# Reviewing a nanobody against a DUF5105 protein

A glutamate projects from a helix of the DUF5105 domain-containing protein of Schaalia cardiffensis, placing a negative charge beside a hydrophobic patch of leucines and phenylalanines. This review compares nanobody variants at that site. Every structure and binding outcome here is computed, and none comes from experiment.

Target sequence: MSSQSAQAETSAPSGSGANQQLVKELKEFGISPSSEQVATLLRADTELAQLENLGLDLQLLAKTFVDKISYEVSDAQVQGDTALVTIRVSIPDFNEEASRGLEEAFTQKVAESGIDPMAPDEATLIKLFSDTVNEYLASSSFPMKSDDFTVEYVRKNGTWEMKDPTDFDRALAEFMGSPQI

Starting nanobody: QVQLVESGGGLVQAGGSLRLSCAASGFSIIFAVMGWYRQAPGKQRELVAAITSLGRTNYGDSVKGRFTISRGNAKNTVYLQMNSLSVEDTAVYYCARVKVSSDLGMPESDVAYWGQGTQVTVSS

Co-folded model of the target and the binder:
Amino acid sequence: MSSQSAQAETSAPSGSGANQQLVKELKEFGISPSSEQVATLLRADTELAQLENLGLDLQLLAKTFVDKISYEVSDAQVQGDTALVTIRVSIPDFNEEASRGLEEAFTQKVAESGIDPMAPDEATLIKLFSDTVNEYLASSSFPMKSDDFTVEYVRKNGTWEMKDPTDFDRALAEFMGSPQI
Amino acid sequence: QVQLVESGGGLVQAGGSLRLSCAASGFSIIFAVMGWYRQAPGKQRELVAAITSLGRTNYGDSVKGRFTISRGNAKNTVYLQMNSLSVEDTAVYYCARVKVSSDLGMPESDVAYWGQGTQVTVSS
């Protein structure tokens, strides 16, 4: 028997509040991708790259996306200077519900703009679409998806850091790698 | 200048399939609502299929489940795949650019530009 799981128990109370100090320490040392990293991933999508060439503000979209990412420690097994941490990551979900909400928001924004919907100015349409995507993405109505990632942390010199941040970055990129607008 | 050019029409036997294409120029289909309409002899033009800028689709009741509308954004082209064709599908098929809207009811009065049409004839 080589299992270590029987010794891994937290001394903290149950629920999301049990690890608030660890969550605070983890947030202070940053685990979020930069908006530049997200913009790079978005540009790898051929259709988003074409939309950017037509005037979609992809840098603002990436920033808005990053601002919507949330992290919640759902479990932590702390053993001295090591911790096995389960992080629930929530990101915007560009699914069919998001497409419907985006279309409704775009239709409303076009109606409010005074633009002629029968013969619209294309540059104005692109601007309205870009604004709509960012406003809707930022709203509480945009659908979210979540996944759990189990990550090892080590405490060094009084601070927690990921043991293998490259592995987490790869897993997160894969989780984020399917936005379709 | 806006142009819509349909192709792929022709004669086909009942039960067969046909794929129509509509090449658009003078605007990007990415931000457009596009539709296929048809007009059989002696009948009013009717909606066959519509696709919004974000890929939502609607179909006329008589073609639902048999026809599929799609977009090739890189080619600025809209497609209509027609399967299980019957003689009642014989008509001139028109590609259309519709006003910017999420309302997929799409009456003819909402059409901003029409293509020239392509004939589809289904023989028994």

Numbering runs sequentially along each chain, not by an antibody scheme. The glutamate is target Glu103, which meets Thr52, Leu54 and Arg56 of the binder's CDR2 loop. Phe31 of CDR1 rests in the hydrophobic patch, while CDR3 reaches the target loop carrying Pro117 and Met118. Each candidate is built on the current lead, the best design so far, and compared with it.

## 1. R56D and S102N

Binder Arg56 forms a salt bridge with target Glu103 and lies against target Arg100, while Ser102 in CDR3 has a backbone hydrogen bond to target Thr107. With both swapped, predicted binding is greatly reduced, and no reliable pose emerges. Aspartate probably repels Glu103, though the asparagine may also contribute.

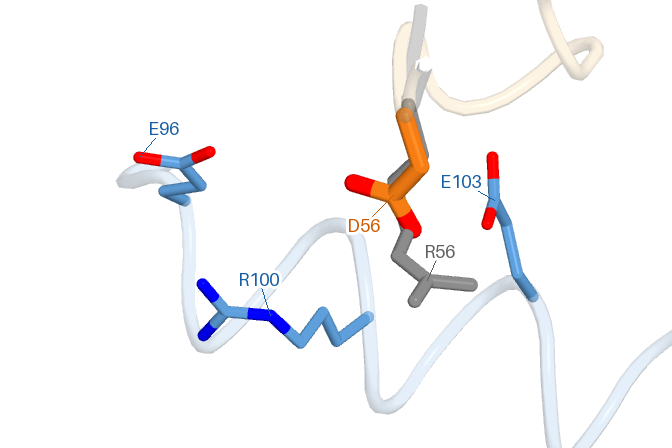
R56D laid onto the earlier pose, with the old side chain gray, the new one orange, and target Glu96, Arg100 and Glu103 blue. Throughout, dashed lines are the polar contacts of just the one model drawn; the discussion ignores those that don't recur across predictions.

## 2. I30R and T52S

Ile30 in CDR1 touches target Leu51, and Thr52 in CDR2 rests against target Glu103 and hydrogen-bonds to it. Predicted binding is improved, and this candidate becomes the current lead.

Arg30 keeps the Leu51 contact and adds a salt bridge to target Glu47, while Ser52 retains the hydrogen bond. Binder Ser28 loses its backbone bond to target Glu122, and binder Leu54 leaves target Ser99. The new charge pair plausibly outweighs those losses, but neither swap is tested alone.

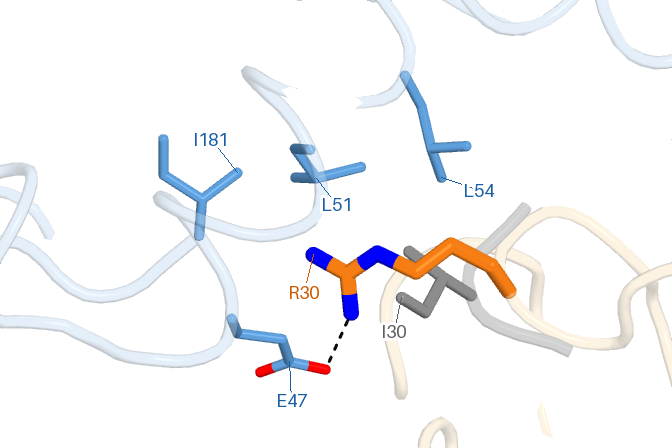
I30R beside target Glu47, Leu51, Leu54 and Ile181.

## 3. R56K and A112M

Lysine replaces binder Arg56, the partner of target Arg100 and Glu103, and methionine replaces Ala112, which touches target Met118 from CDR3. The pair leaves predicted binding sharply reduced, without a dependable placement. Either lysine's different geometry or methionine's bulk could be responsible.

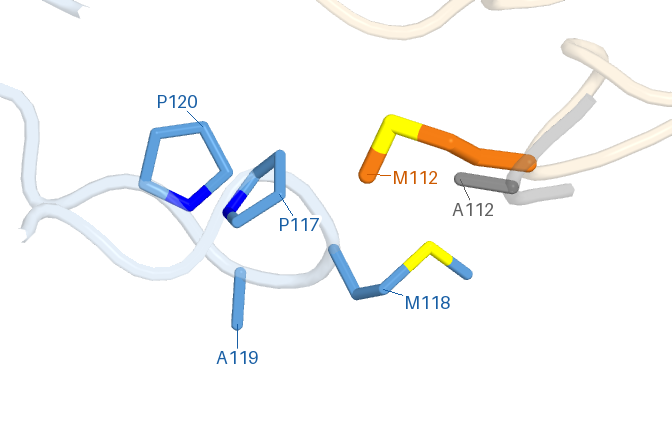
A112M near the target loop from Pro117 to Pro120.

## 4. R97K and A112V

In CDR3, Arg97 grazes target Met118, Ala119 and Pro120, and Ala112 sits against Met118. Here predicted binding is reduced. Lys97 makes no consistent target contact, while Val112 still meets Met118. These small contact changes do not clearly explain the loss.

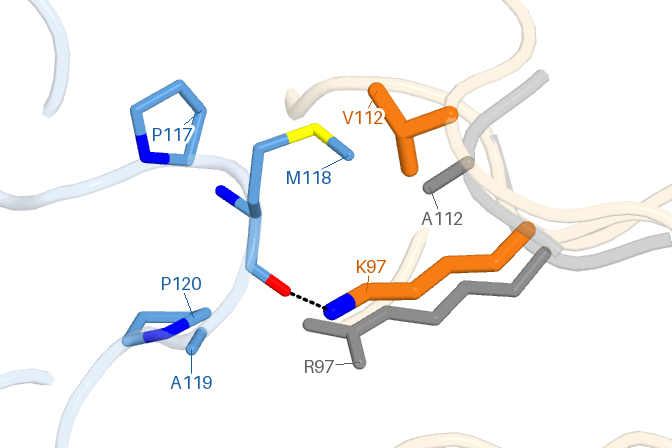
R97K and A112V with target Pro117, Met118, Ala119 and Pro120.

## 5. R30S and D103T

Binder Arg30 pairs with target Glu47 and leans on target Leu51, whereas the binder's Asp103, in CDR3, has no lasting contact. Predicted binding is greatly reduced, and the pose is uncertain. Serine cannot supply the salt bridge and offers little surface to Leu51, a likely cost, although D103T might also disturb CDR3.

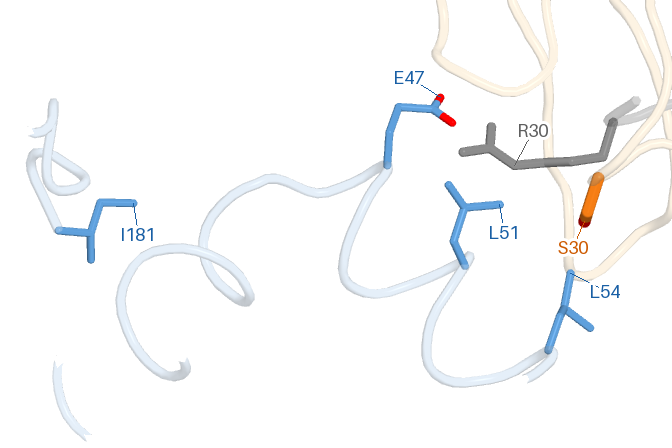
R30S with target Glu47, Leu51, Leu54 and Ile181.

## 6. R56K and S102T

This candidate changes binder Arg56, salt-bridged to target Glu103, along with binder Ser102, which in the current lead only brushes target Glu103 and Thr107. The result is strongly reduced predicted binding and no trustworthy pose. Sharing R56K with candidate 3 casts suspicion on the lysine, without clearing the threonine.

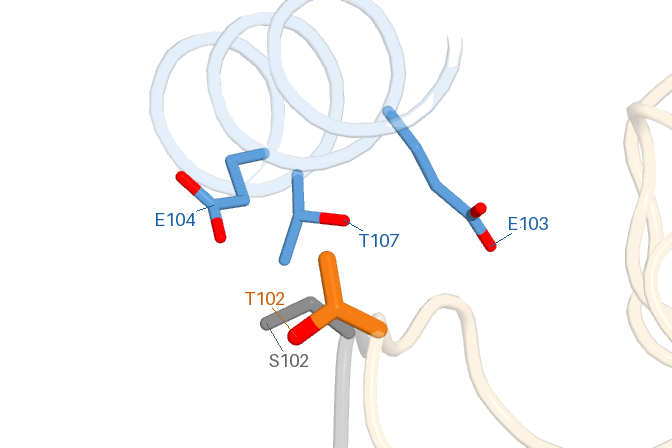
S102T beside target Glu103, Glu104 and Thr107.

## 7. R30P and S53G

Binder Arg30 contacts target Glu47 and Leu51, and Ser53 in CDR2 lies against target Phe106. Predicted binding is reduced with these swaps.

Pro30 keeps Leu51 but has no salt bridge, and Gly53 gives up Phe106, only skimming target Glu47 and Glu103. Binder Asn73 loses a hydrogen bond to Glu47, and binder Val100 parts from target Val110. New contacts from binder Ile29 to target Pro120 and binder Arg56 to target Ser99 apparently fail to compensate.

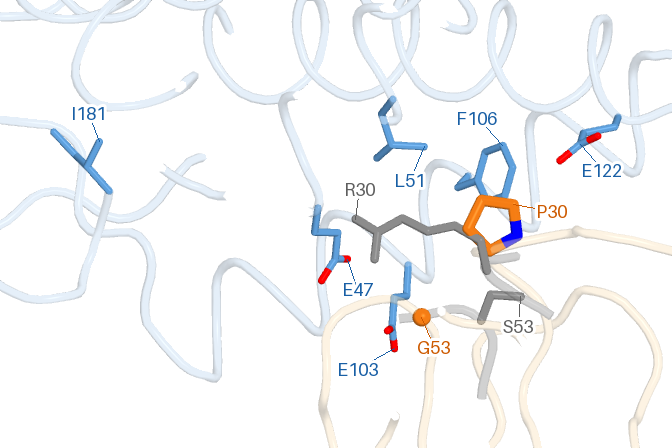
R30P and S53G among target residues including Glu47, Leu51, Glu103 and Phe106.

## 8. R56K

The only swap is at binder Arg56, which lies along target Arg100 and pairs with target Glu103. Predicted binding is greatly reduced, with no settled pose.

Positive charge alone is therefore not enough in these models. Arginine's flat guanidinium group reaches farther and offers more hydrogen-bonding directions than lysine's amine, which may matter here. This swap could by itself account for candidates 3 and 6.

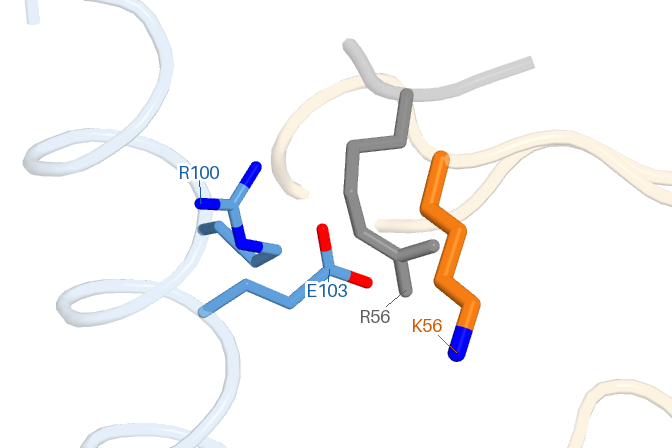
R56K with target Arg100 and Glu103.

## 9. S109Y and D110N

Ser109 and Asp110, both in CDR3, make only glancing contact with target Met118. Swapping them leaves predicted binding far lower, reduced to the point that no credible pose appears. The old contacts do not explain this; the added ring or lost charge might alter the loop's shape.

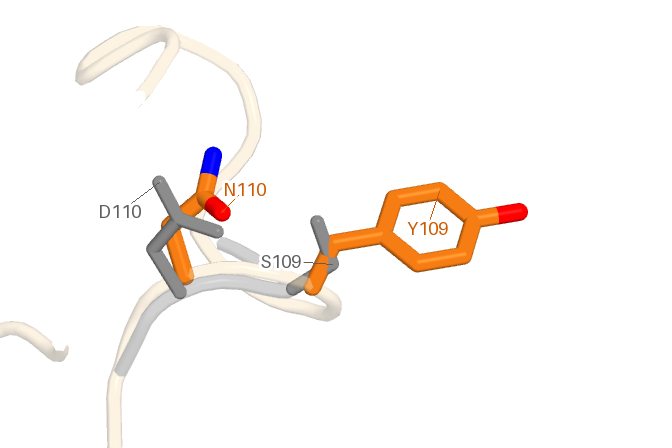
S109Y and D110N laid onto the earlier pose, with no target residue close enough to draw.

## 10. K99A and S102G

Lys99 in CDR3 rests on target Pro117 and Met118, and binder Ser102 lightly touches target Glu103 and Thr107. This time predicted binding is reduced.

Ala99 keeps the same partners, and Gly102 still grazes Thr107. Binder Asn73 and Val100 even gain contacts with target Glu47 and Leu125, respectively. The contacts give no clear cause, though less buried surface or a looser loop is plausible.

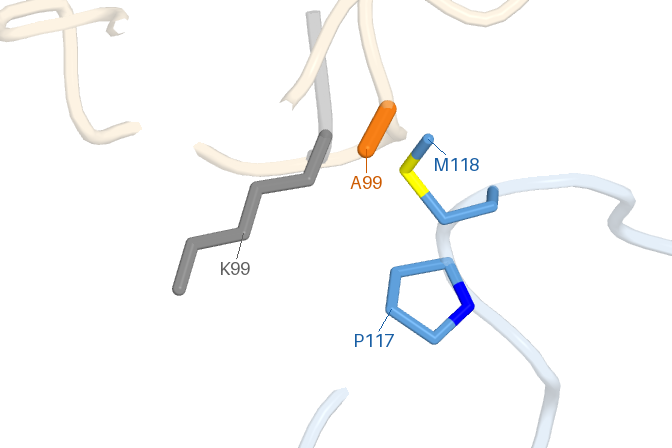
K99A next to target Pro117 and Met118.

## 11. S52P

Proline replaces binder Ser52, which hydrogen-bonds to target Glu103. Predicted binding is severely reduced, and the nanobody cannot be placed with confidence. Serine and threonine can both donate a hydrogen bond here; proline cannot, and its ring may also distort CDR2.

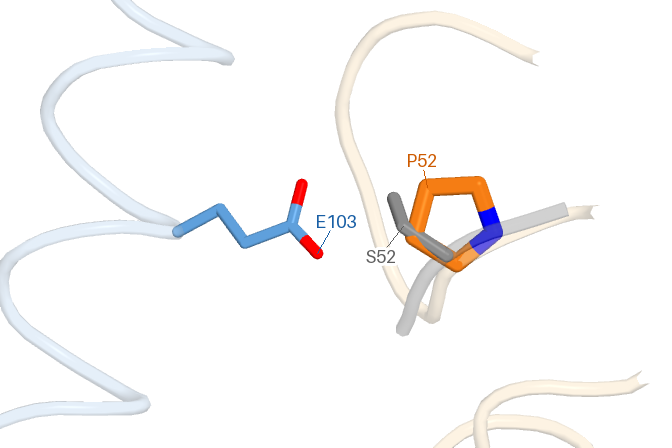
S52P laid onto the earlier pose beside target Glu103.

## 12. R56K and S102D

Binder Arg56, in contact with target Arg100 and Glu103, becomes lysine, while binder Ser102, at the edge of target Glu103 and Thr107, becomes aspartate. Again predicted binding is greatly reduced, with the pose unresolved. Aspartate may be unwelcome near target Glu103 and Glu104, but R56K already suffices for such a loss.

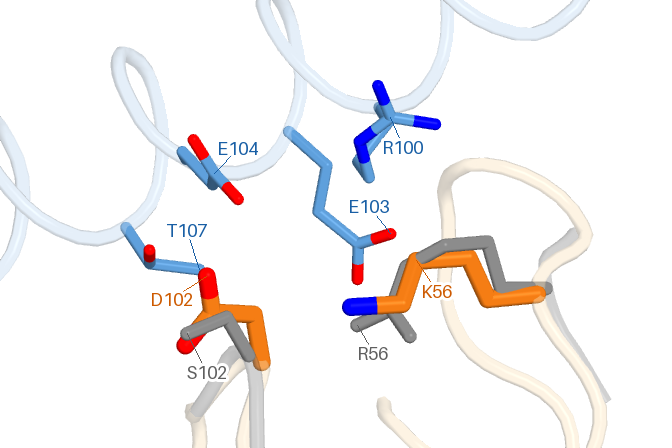
S102D and R56K laid onto the earlier pose, with target Arg100, Glu103, Glu104 and Thr107.

## 13. F31Y

Binder Phe31 sits among target Leu51, Phe106, Leu125, Ile126 and Phe129, and tyrosine adds a hydroxyl to its ring. Predicted binding is drastically reduced, and no convincing pose remains. This hydrophobic pocket probably offers the hydroxyl neither room nor a hydrogen-bond partner to replace water.

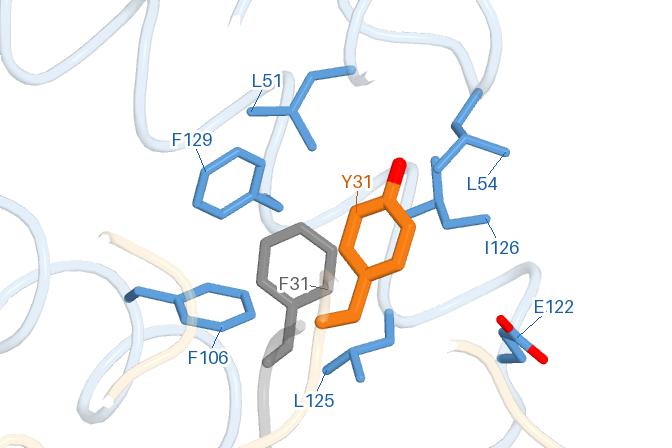
F31Y among target residues including Leu51, Phe106, Leu125, Ile126 and Phe129.

## 14. F31Y and R56Q

These swaps alter binder Phe31 in the hydrophobic pocket and binder Arg56 at target Arg100 and Glu103. Together they give greatly reduced predicted binding and no reliable placement. Neutral glutamine cannot form the salt bridge, but F31Y alone is so costly that glutamine's effect cannot be separated.

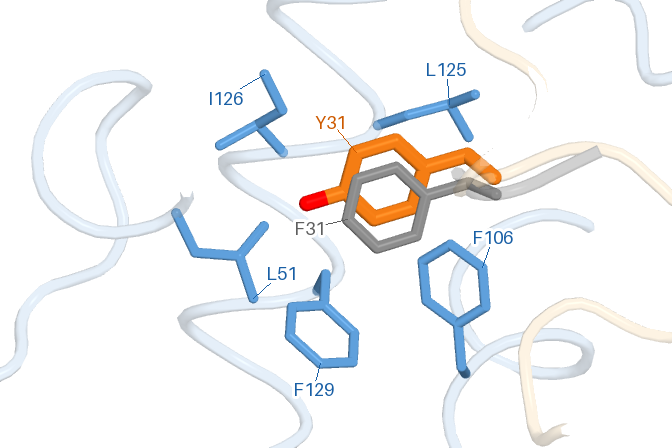
F31Y laid onto the earlier pose, with target Leu51, Phe106, Leu125, Ile126 and Phe129.

## 15. S53M

Binder Ser53, which touches target Phe106, becomes methionine. Predicted binding is improved, so the swap joins I30R and T52S in the current lead.

Met53 lies against target Glu103, Phe106 and Phe129, and binder Leu54 regains target Ser99. The long, flexible, nonpolar side chain likely fills space beside the aromatic rings that serine leaves empty.

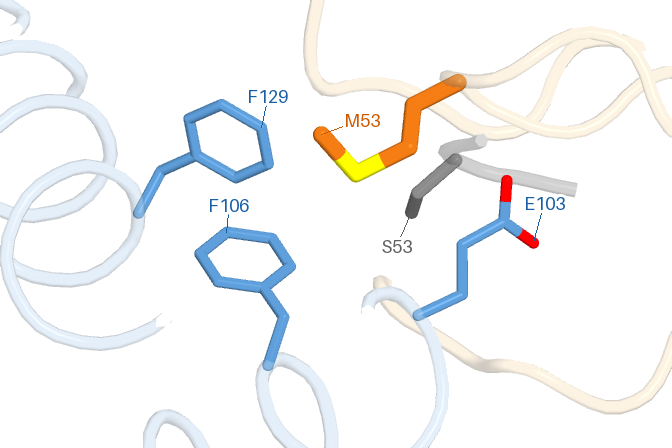
S53M with target Glu103, Phe106 and Phe129.

## 16. G55H and K99F

Gly55 in CDR2 just reaches target Glu103, and binder Lys99 now rests on target Met118. With both swaps, predicted binding is improved, and both are kept.

His55 hydrogen-bonds to target Glu47, and Phe99 nestles among target Val110, Pro117, Pro120 and Leu125. Binder Arg30 moves its salt bridge from Glu47 to target Glu122. Binder Val100 gains target Thr107 but loses its backbone bond to Pro117, and binder Ala112 leaves Met118. Hydrophobic burial, the new hydrogen bond or both could explain the gain.

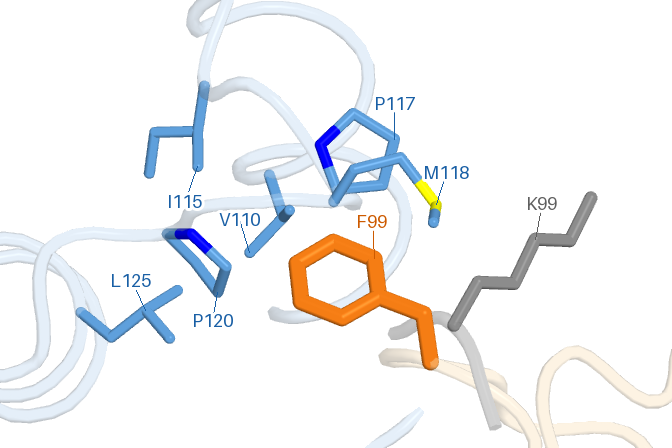
K99F among target Val110, Ile115, Pro117, Met118, Pro120 and Leu125.

## The final design and what the target wants

Candidate 16 is the best overall, carrying I30R, T52S, S53M, G55H and K99F. Its predicted binding is greatly improved over the start, although confidence in the modelled interface is only moderate.

Final sequence: QVQLVESGGGLVQAGGSLRLSCAASGFSIRFAVMGWYRQAPGKQRELVAAISMLHRTNYGDSVKGRFTISRGNAKNTVYLQMNSLSVEDTAVYYCARVFVSSDLGMPESDVAYWGQGTQVTVSS

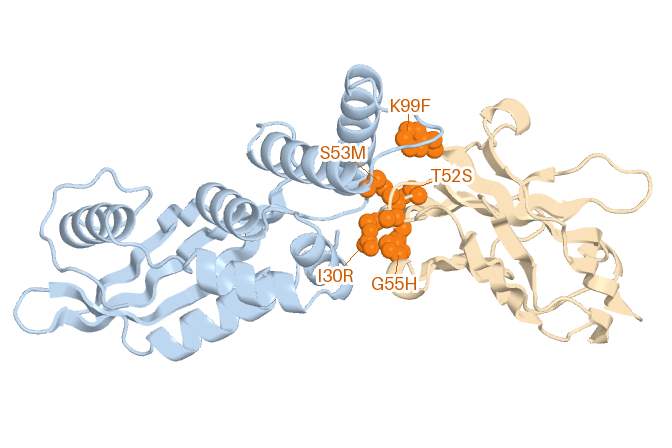
The whole final complex, with the target pale blue, the binder pale orange and side chains that differ from the start as orange spheres.

Around target Glu103, the predictions favor arginine at binder position 56 and a small hydrogen-bond donor at 52. In the hydrophobic patch they favor phenylalanine at binder position 31 and methionine at 53, both against target Phe106 and Phe129. These preferences have the firmest support, since each position is tested by a single swap.

The other preferences come from paired swaps and are less certain. At binder position 30, arginine can cover target Leu51 while reaching a glutamate. Histidine at 55 offers a hydrogen bond to target Glu47, and phenylalanine at 99 suits the nonpolar surface around target Pro117 and Leu125.

The models argue against lysine at binder position 56, tyrosine at 31 and proline at 52. They also suggest caution with swaps at binder Ser102, Ser109 and Asp110, although none is isolated. Overall, the predictions favor keeping Arg56 and Phe31 exactly as they are, extending nonpolar contact across the patch, and giving the surrounding glutamates polar or positive partners.